Mutating a minibinder against a Bacillales GCN5-related N-acetyltransferase

Target sequence: MKRGDFLYKTRWATADELPIMSEYWCLMANEMADNDGTPEPDNERVYQVKELFINEYKAGHLAFRVAVDKEDRIIACAGGLIRTEYAYPLAEEPTLFGWIISVYTNKAHRKQGLAKDLIDEICLWLKENGANRARLWSSSLAKNMYEELGFQQMFDLEKKL

Starting 74-residue minibinder: MSKMEELKEKYRKVGKQEDENVVWDIVKVYREMKEELSKEESEEVLEEMMEIFKNFGDRGETLMSAMFFLVLLE

A model of the two together, with the target as the first chain:
């Protein structure tokens, strides 16, 4: 595959690449903390994310799509996490949806459409597995990209307890 | 040199690297270990490497976390 002047391909991350996916989650979370003021994850939070990745991957609810260079080195990832939605008001019964998580592209490879390709492939996987919607929390930097992909803002409200 | 000792040396080399890809490299060495060694041999290698990485500071903690993660996936 080629985007701009760079050659890459996409594939599913294998189970033994999940430690790399958790590193990308940390890079994404730290970047959001720096740019958007979200809390920086501490070691306990990172451990909880790793446990989530292991458990949900084994259950078949989590998959990661990766972009790799010609040496098969991972340079970008995006994850999909299947969930049950009980409170969706337009459905008569509980539905499945998917979280788009851990979207990160190495800084040297940005603005070449890698994230868009990975998110499209994750959305297809979510649909194939029965999800009828994909949801995410966008960084401020990625908002325009997600809108170009057809994501629409929802009016979610949060109260910390 | 036995396969076990060759793989231990590959882990040691990853532990001494200063590049940004240390977790990527551990995954690669782990993959080779699982292909080349029995379960019992792999467990022996991992136990020794976990003890060695304890002495590498923050880098060692990163390496141990990745290796433990891989063990839990099995």
């Amino acid at each position: 595959m080629k985007r701009g002047d760079f050659l890459y391909k996409t594939r599913w991350a294998t189970a033994d690449e999940l430690p790399i996916m958790s590193e990308y989650w940390c890079l994404m979370a730290n970047e959001m903390a720096d740019n958007d003021g979200t809390p920086e994850p501490d070691n306990e939070r990172v451990y909880q994310v790793k446990e989530l990745f292991i458990n949900e991957y084994k259950a078949g609810h989590l998959a990661f799509r990766v972009a790799v260079d010609k040496e098969d080195r991972i340079i970008a990832c995006a994850g999909g996490l299947i969930r049950t939605e009980y409170a969706y008001p337009l459905a008569e019964e509980p539905t499945l949806f998917g979280w788009i998580i851990s979207v990160y592209t190495n800084k040297a490879h940005r603005k070449q459409g890698l994230a868009k390709d990975l998110i499209d492939e994750i959305c297809l996987w979510l649909k194939e597995n029965g999800a009828n919607r994909a949801r995410l929390w966008s960084s401020s930097l990625a908002k325009n990209m997600y809108e170009e992909l057809g994501f629409q803002q929802m009016f979610d409200l949060e109260k910390k307890l | 040199m036995s396969k076990m000792e060759e793989l231990k040396e590959k882990y040691r080399k990853v532990g001494k690297q200063e590049d940004e890809n240390v977790v990527w490299d551990i995954v690669k060495v782990y993959r080779e270990m699982k292909e080349e060694l029995s379960k019992e041999e792999s467990e022996e290698v991992l136990e020794e490497m976990m003890e060695i990485f304890k002495n590498f500071g923050d880098r060692g903690e990163t390496l141990m976390s990745a290796m433990f993660f891989l063990v839990l996936l099995e």

The site was a largely helical face of the target, where nonpolar Leu18, Pro19, Ile20 and Ile54 lay among charged residues such as Asp16, Glu17, Glu23 and Lys50. The binder met it with helices 2 and 4. All structures and binding effects here were computed, and none was measured. Each design was made from, and compared with, the best so far, called the incumbent.

Design 1. Trp24→Asn + Phe69→Arg replaced two aromatics, the first lying against target Ile20, Glu23 and Tyr24, the second against target Leu18, Pro19, Lys50 and Ile54. Predicted affinity decreased sharply. No reliable pose emerged, and neither mutation could be blamed individually.

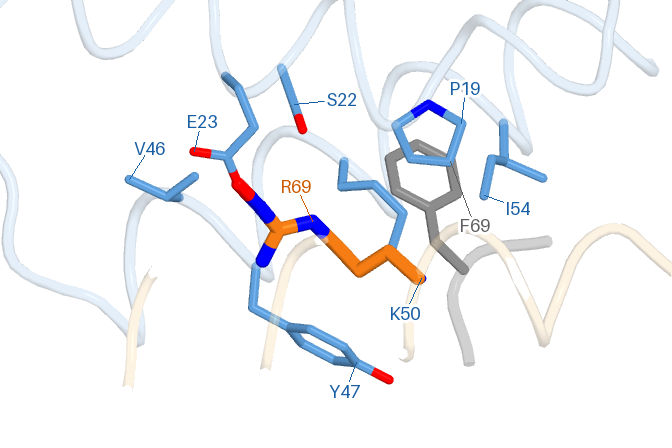
Phe69→Arg near target Pro19, Lys50 and Ile54, with the old side chain gray, the new one orange and target residues blue. The close-ups each come from a single predicted structure, whose polar contacts are dashed; only those that persist from model to model count as bonds in the text.

Design 2. In Val23→Leu + Leu70→Met + Leu73→Pro, the valine had touched target Pro19, Ile20 and Glu23, Leu70 target Asp16 and Pro19, and Leu73 target Leu18 and Ile54. This ranked far lower, without a dependable pose. Proline may have disrupted helix 4, though it was not tested alone.

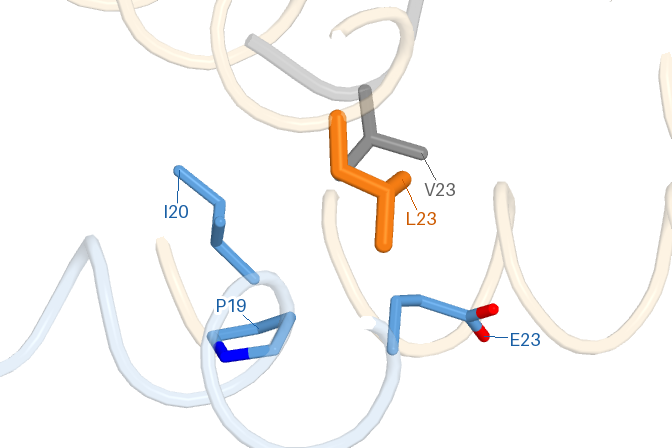
Val23→Leu near target Pro19, Ile20 and Glu23.

Design 3. Trp24→Asn alone removed the ring from target Ile20, Glu23 and Tyr24. The result was a large predicted gain and a new incumbent. Asn24 touched target Ile20, Arg73 and Ile74 and hydrogen-bonded to the Ile74 backbone, while binder Asp19 and Glu20 reached target Arg73 and Tyr104, respectively. A small amide probably suited the exposed loop backbone better than a bulky ring.

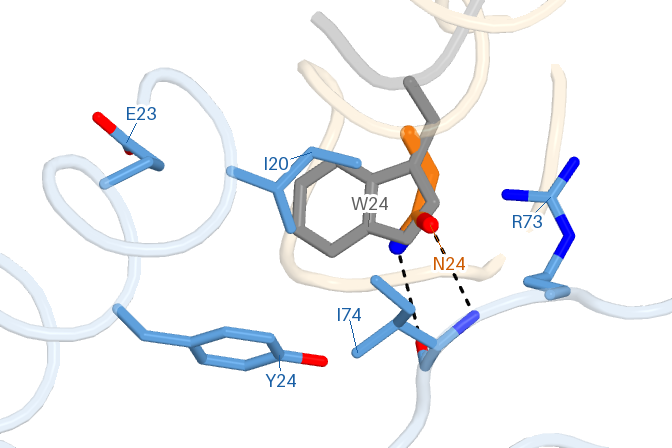
Trp24→Asn with target Ile20, Tyr24, Arg73 and Ile74.

Design 4. Asn55→Glu + Met67→Tyr changed residues in helices 3 and 4 that had no stable target contact. Predicted affinity increased, and both were kept. Neither new side chain held a contact either. Binder Val27 gained target Asp16 and binder Asn24 lost target Ile20, which hardly explained the improvement.

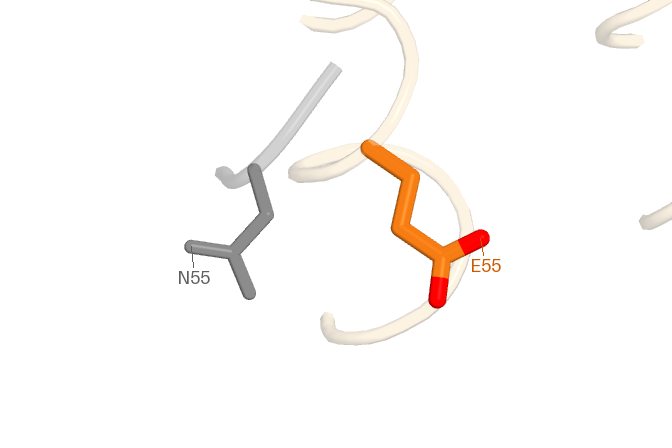
Asn55→Glu, with no target residue close enough to draw.

Design 5. Leu63→Phe enlarged a helix 4 residue with no persistent target contact. It underperformed heavily in silico. The ring found no partner either, but binder Lys28 now approached the like-charged target Arg73, so the harm may have been indirect.

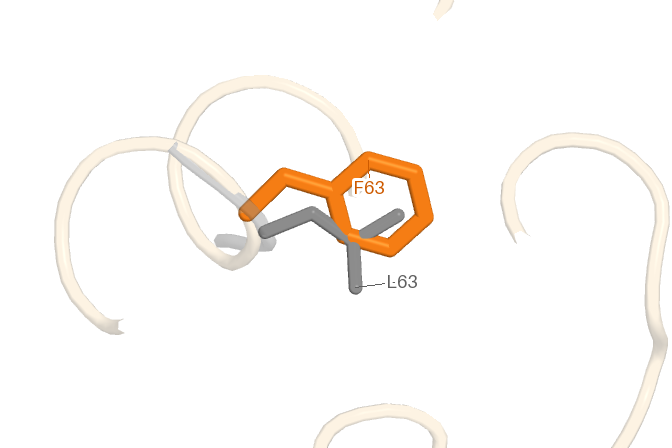
Leu63→Phe, with no target residue in drawing range.

Design 6. Phe69→Arg alone replaced the ring covering target Leu18, Pro19, Lys50 and Ile54. It was predicted to weaken binding greatly. Arginine retained target Pro19 and Lys50 and formed a salt bridge with Glu51, but left Leu18 and Ile54. In this pose, the bridge apparently could not repay the lost hydrophobic packing.

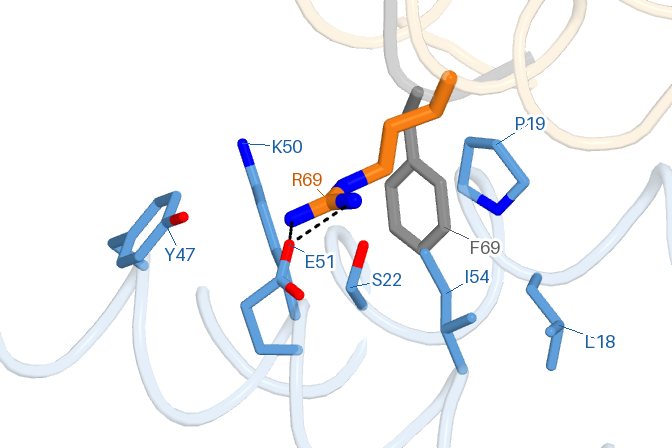
Phe69→Arg among target Leu18, Pro19, Glu51 and Ile54.

Design 7. Asp19→Ala + Lys28→Arg + Phe69→Asn altered a salt bridge to target Arg73, a hydrogen bond to the target Glu71 backbone, and the same aromatic contact. The predicted loss was large, with no trustworthy pose. Giving up both the bridge and the ring may have cost too much.

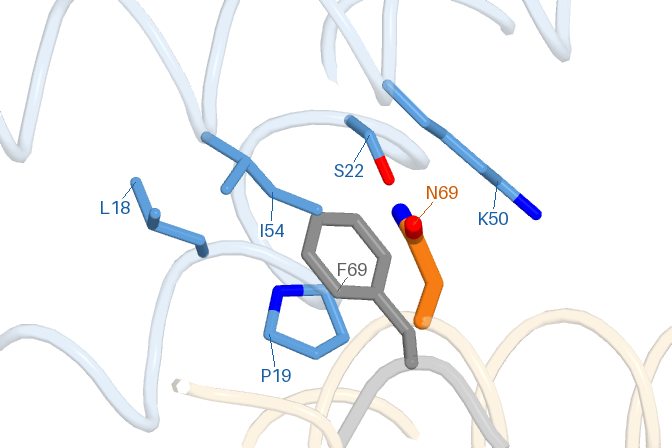
Phe69→Asn overlaid on the incumbent's pose, near target Leu18, Pro19 and Ile54.

Design 8. Asn24→Trp + Gly60→Ser + Tyr67→Met exchanged the residue bonded to the target Ile74 backbone and two without lasting contacts. The design ranked much lower. Trp24 touched only target Ile20, and the links to target Arg73 and Tyr104 vanished. This looked like design 3 in reverse, although the other mutations may have contributed.

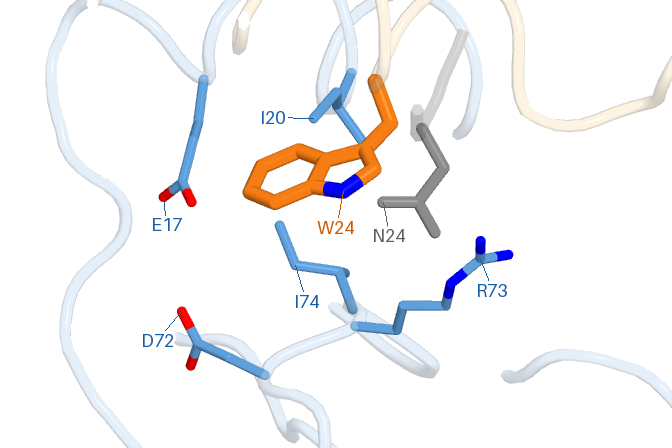
Asn24→Trp near target Ile20, Arg73 and Ile74.

Design 9. Asn24→Phe changed only the side chain hydrogen-bonded to target Ile74. Predicted affinity fell steeply, and no pose was credible. Phenylalanine cannot make that bond, and its bulk probably fitted the loop poorly.

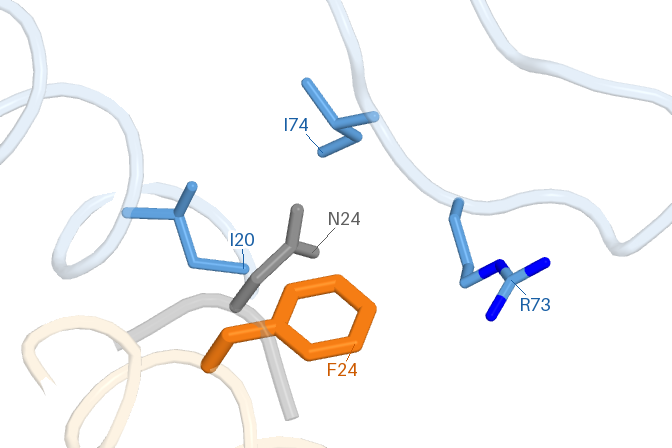
Asn24→Phe beside target Ile20, Arg73 and Ile74.

Design 10. Val23→Gly + Val27→Leu + Phe69→Arg changed a valine on target Pro19, Ile20 and Glu23, another on target Asp16 and Ile20, and the ring over target Leu18 and Ile54. The combination outperformed the incumbent in silico and replaced it. The pose shifted: Gly23 only grazed target Ile20, Leu27 added target Glu17, and Arg69 bridged to target Glu51. Binder Asn24 packed against target Arg73 and Ile74, though binder Asp19 and Glu20 lost their earlier partners. Since Arg69 alone had ranked far lower, the helix 2 changes probably allowed a seating that accommodated it.

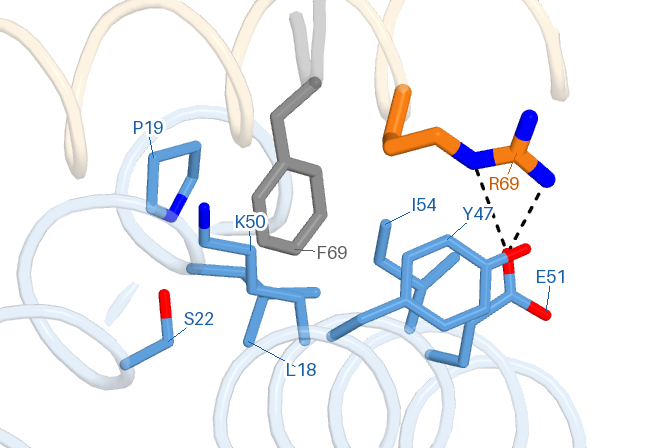
Phe69→Arg with target Lys50, Glu51 and Ile54.

Design 11. Asn24→Leu + Tyr30→Lys replaced the binder's contacts with target Arg73 and Ile74 and with target Asp16, respectively. A large predicted loss followed, and the pose was unresolved. Leucine is about asparagine's size but cannot hydrogen-bond through its side chain, a plausible cause that the second mutation left unproven.

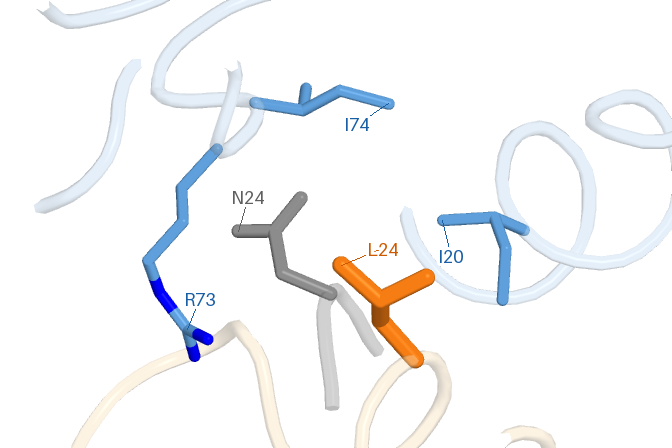
Asn24→Leu near target Ile20, Arg73 and Ile74.

Design 12. Leu63→Phe + Leu70→Ile changed one leucine now resting on target Ile20 and Glu23 and another on target Asp16, Pro19 and Ile54. The pair ranked lower. Phe63 added target Pro19, but Ile70 lost target Asp16, and binder Arg59, Thr62 and Leu73 each lost a contact. The new shapes may have unsettled helix 4.

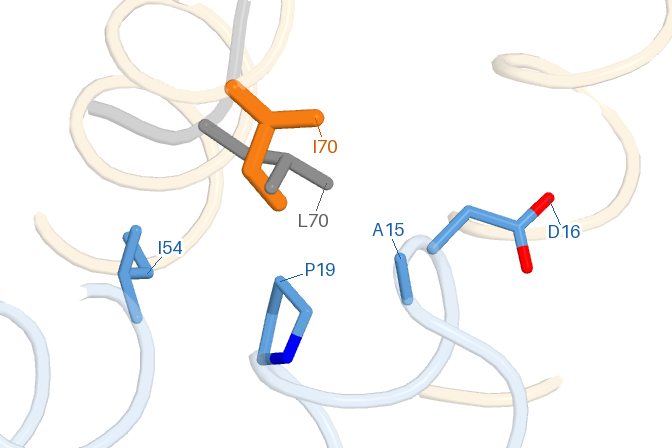
Leu70→Ile among target Asp16, Pro19 and Ile54.

Design 13. Gly23→Asp + Ala66→Arg enlarged two small residues, one skimming target Ile20 and the other set against target Pro19 and Lys50. Predicted affinity decreased markedly, with no convincing pose. Crowding was a likely cause, and each new charge could have met a like one, target Glu23 or Lys50.

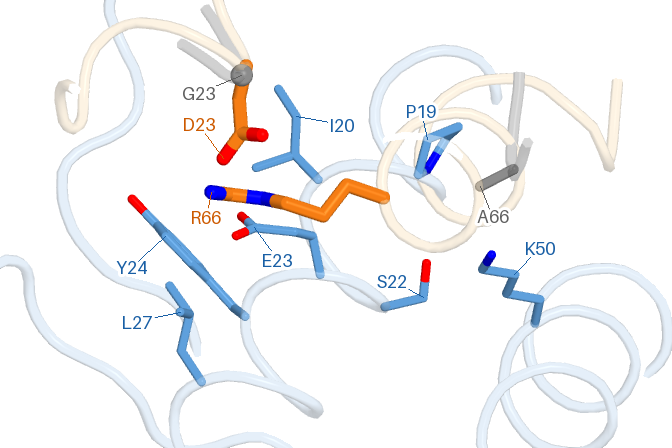
Ala66→Arg and Gly23→Asp overlaid on the incumbent's pose, near target Pro19, Ile20, Glu23 and Lys50.

Design 14. In Glu20→Gln + Asn24→Thr + Leu63→His, the glutamate had engaged target Asn106 and Lys107, the asparagine target Arg73 and Ile74, and the leucine target Ile20 and Glu23. This underperformed by a wide margin in silico. The binder moved, Gln20 kept only target Asn106, Thr24 kept only target Arg73, and His63 left its patch. Losing both hydrogen bonds to the target's loop backbones probably contributed.

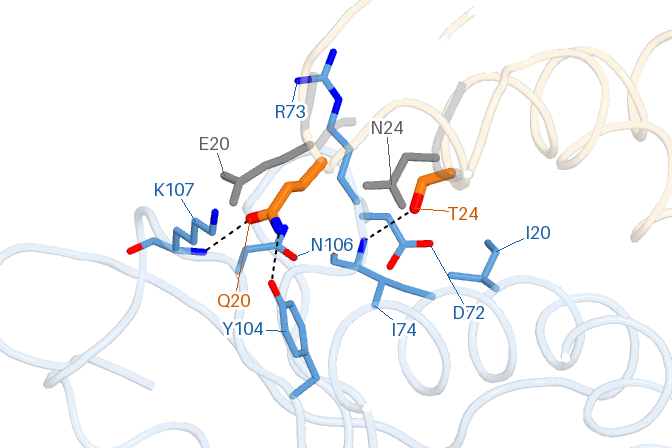
Glu20→Gln and Asn24→Thr near target Arg73, Ile74, Asn106 and Lys107.

Design 15. Glu20→Pro + Ala66→Leu + Glu74→Arg altered residues touching, in turn, target Asn106 and Lys107, target Pro19 and Lys50, and, faintly, target Lys58. They were predicted to weaken binding substantially. Pro20 and Arg74 held no contacts. Leu66 kept alanine's partners, but nearby binder Thr62 and Leu63 lost contacts, perhaps because the extra bulk propped the helix away.

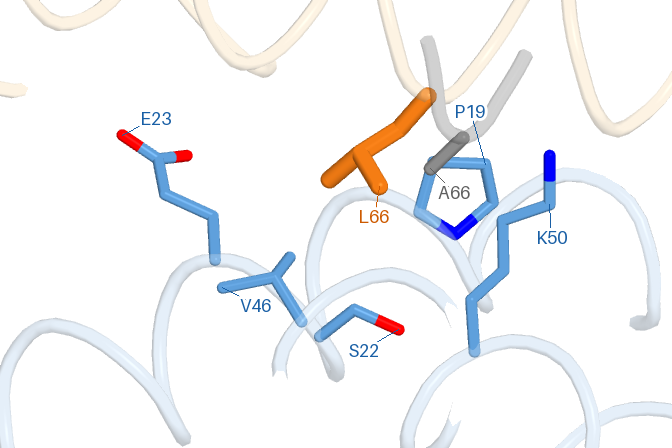
Ala66→Leu near target Pro19, Ser22 and Lys50.

Design 16. Ala66→Lys + Arg69→Tyr replaced the alanine on target Pro19 and Lys50 and the arginine paired with target Glu51. The design ranked far lower. Lys66 bridged to target Glu23, while Tyr69 packed on target Pro19, Lys50 and Ile54 and hydrogen-bonded to Ser22. However, the Glu51 bridge was gone, and binder Glu20, Tyr30 and Arg59 lost interactions. The local additions seemed to come at the expense of the wider fit.

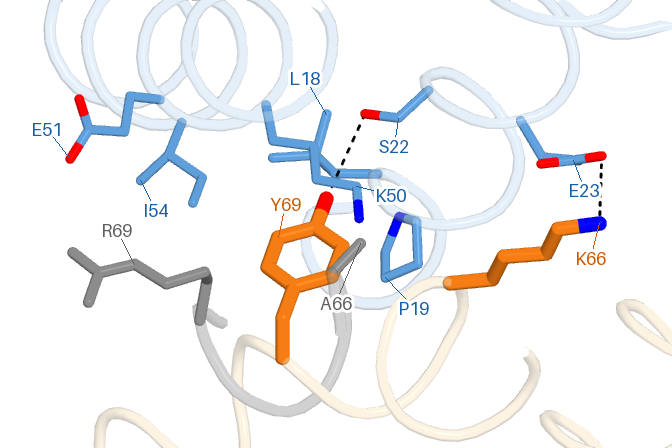
Arg69→Tyr and Ala66→Lys among target Pro19, Ser22, Glu23 and Glu51.

Design 17. Asn21→Ser shortened a helix 2 residue that just brushed target Arg73. Predicted affinity decreased. Ser21 made a backbone hydrogen bond with that arginine, and binder Asp25 formed a salt bridge to it, so the contacts did not account for the loss.

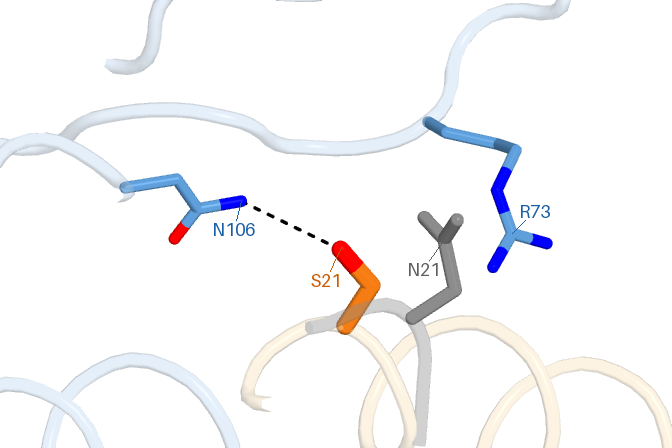
Asn21→Ser near target Arg73 and Asn106.

Design 10 was the best overall, ranking far above the start with a confidently modelled interface. It carried Val23→Gly + Trp24→Asn + Val27→Leu + Asn55→Glu + Met67→Tyr + Phe69→Arg.

Final sequence: MSKMEELKEKYRKVGKQEDENVGNDILKVYREMKEELSKEESEEVLEEMMEIFKEFGDRGETLMSAYFRLVLLE

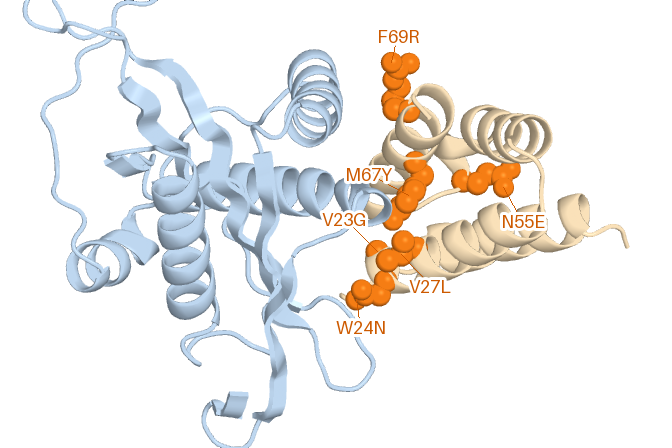
The final complex, with the target pale blue, the binder pale orange and side chains differing from the start as orange spheres.

What did this target want? The predictions most clearly favored asparagine at binder position 24, bonded to the target Ile74 backbone, with binder Glu20 holding the Lys107 loop nearby. They favored nonpolar cover for target Pro19, Ile20 and Ile54, supplied by binder leucines 27, 63, 70 and 73, by Ala66, and by Tyr67, which in the final pose also bonded to the target Asp16 backbone. Around that core, binder arginines met the target's acids: Arg31 with Asp16 and Glu17, Arg59 with Glu23, and Arg69 with Glu51. Arg69 was favored only together with Gly23 and Leu27, and phenylalanine was preferred in the earlier pose.

The predictions disfavored aromatic rings at binder position 24 and phenylalanine at 63. Every design that enlarged Ala66 or replaced Glu20 also ranked far lower, though always with other mutations present. An added salt bridge or hydrogen bond was not enough by itself, and the favored designs were those whose side chains appeared to suit the pose as a whole.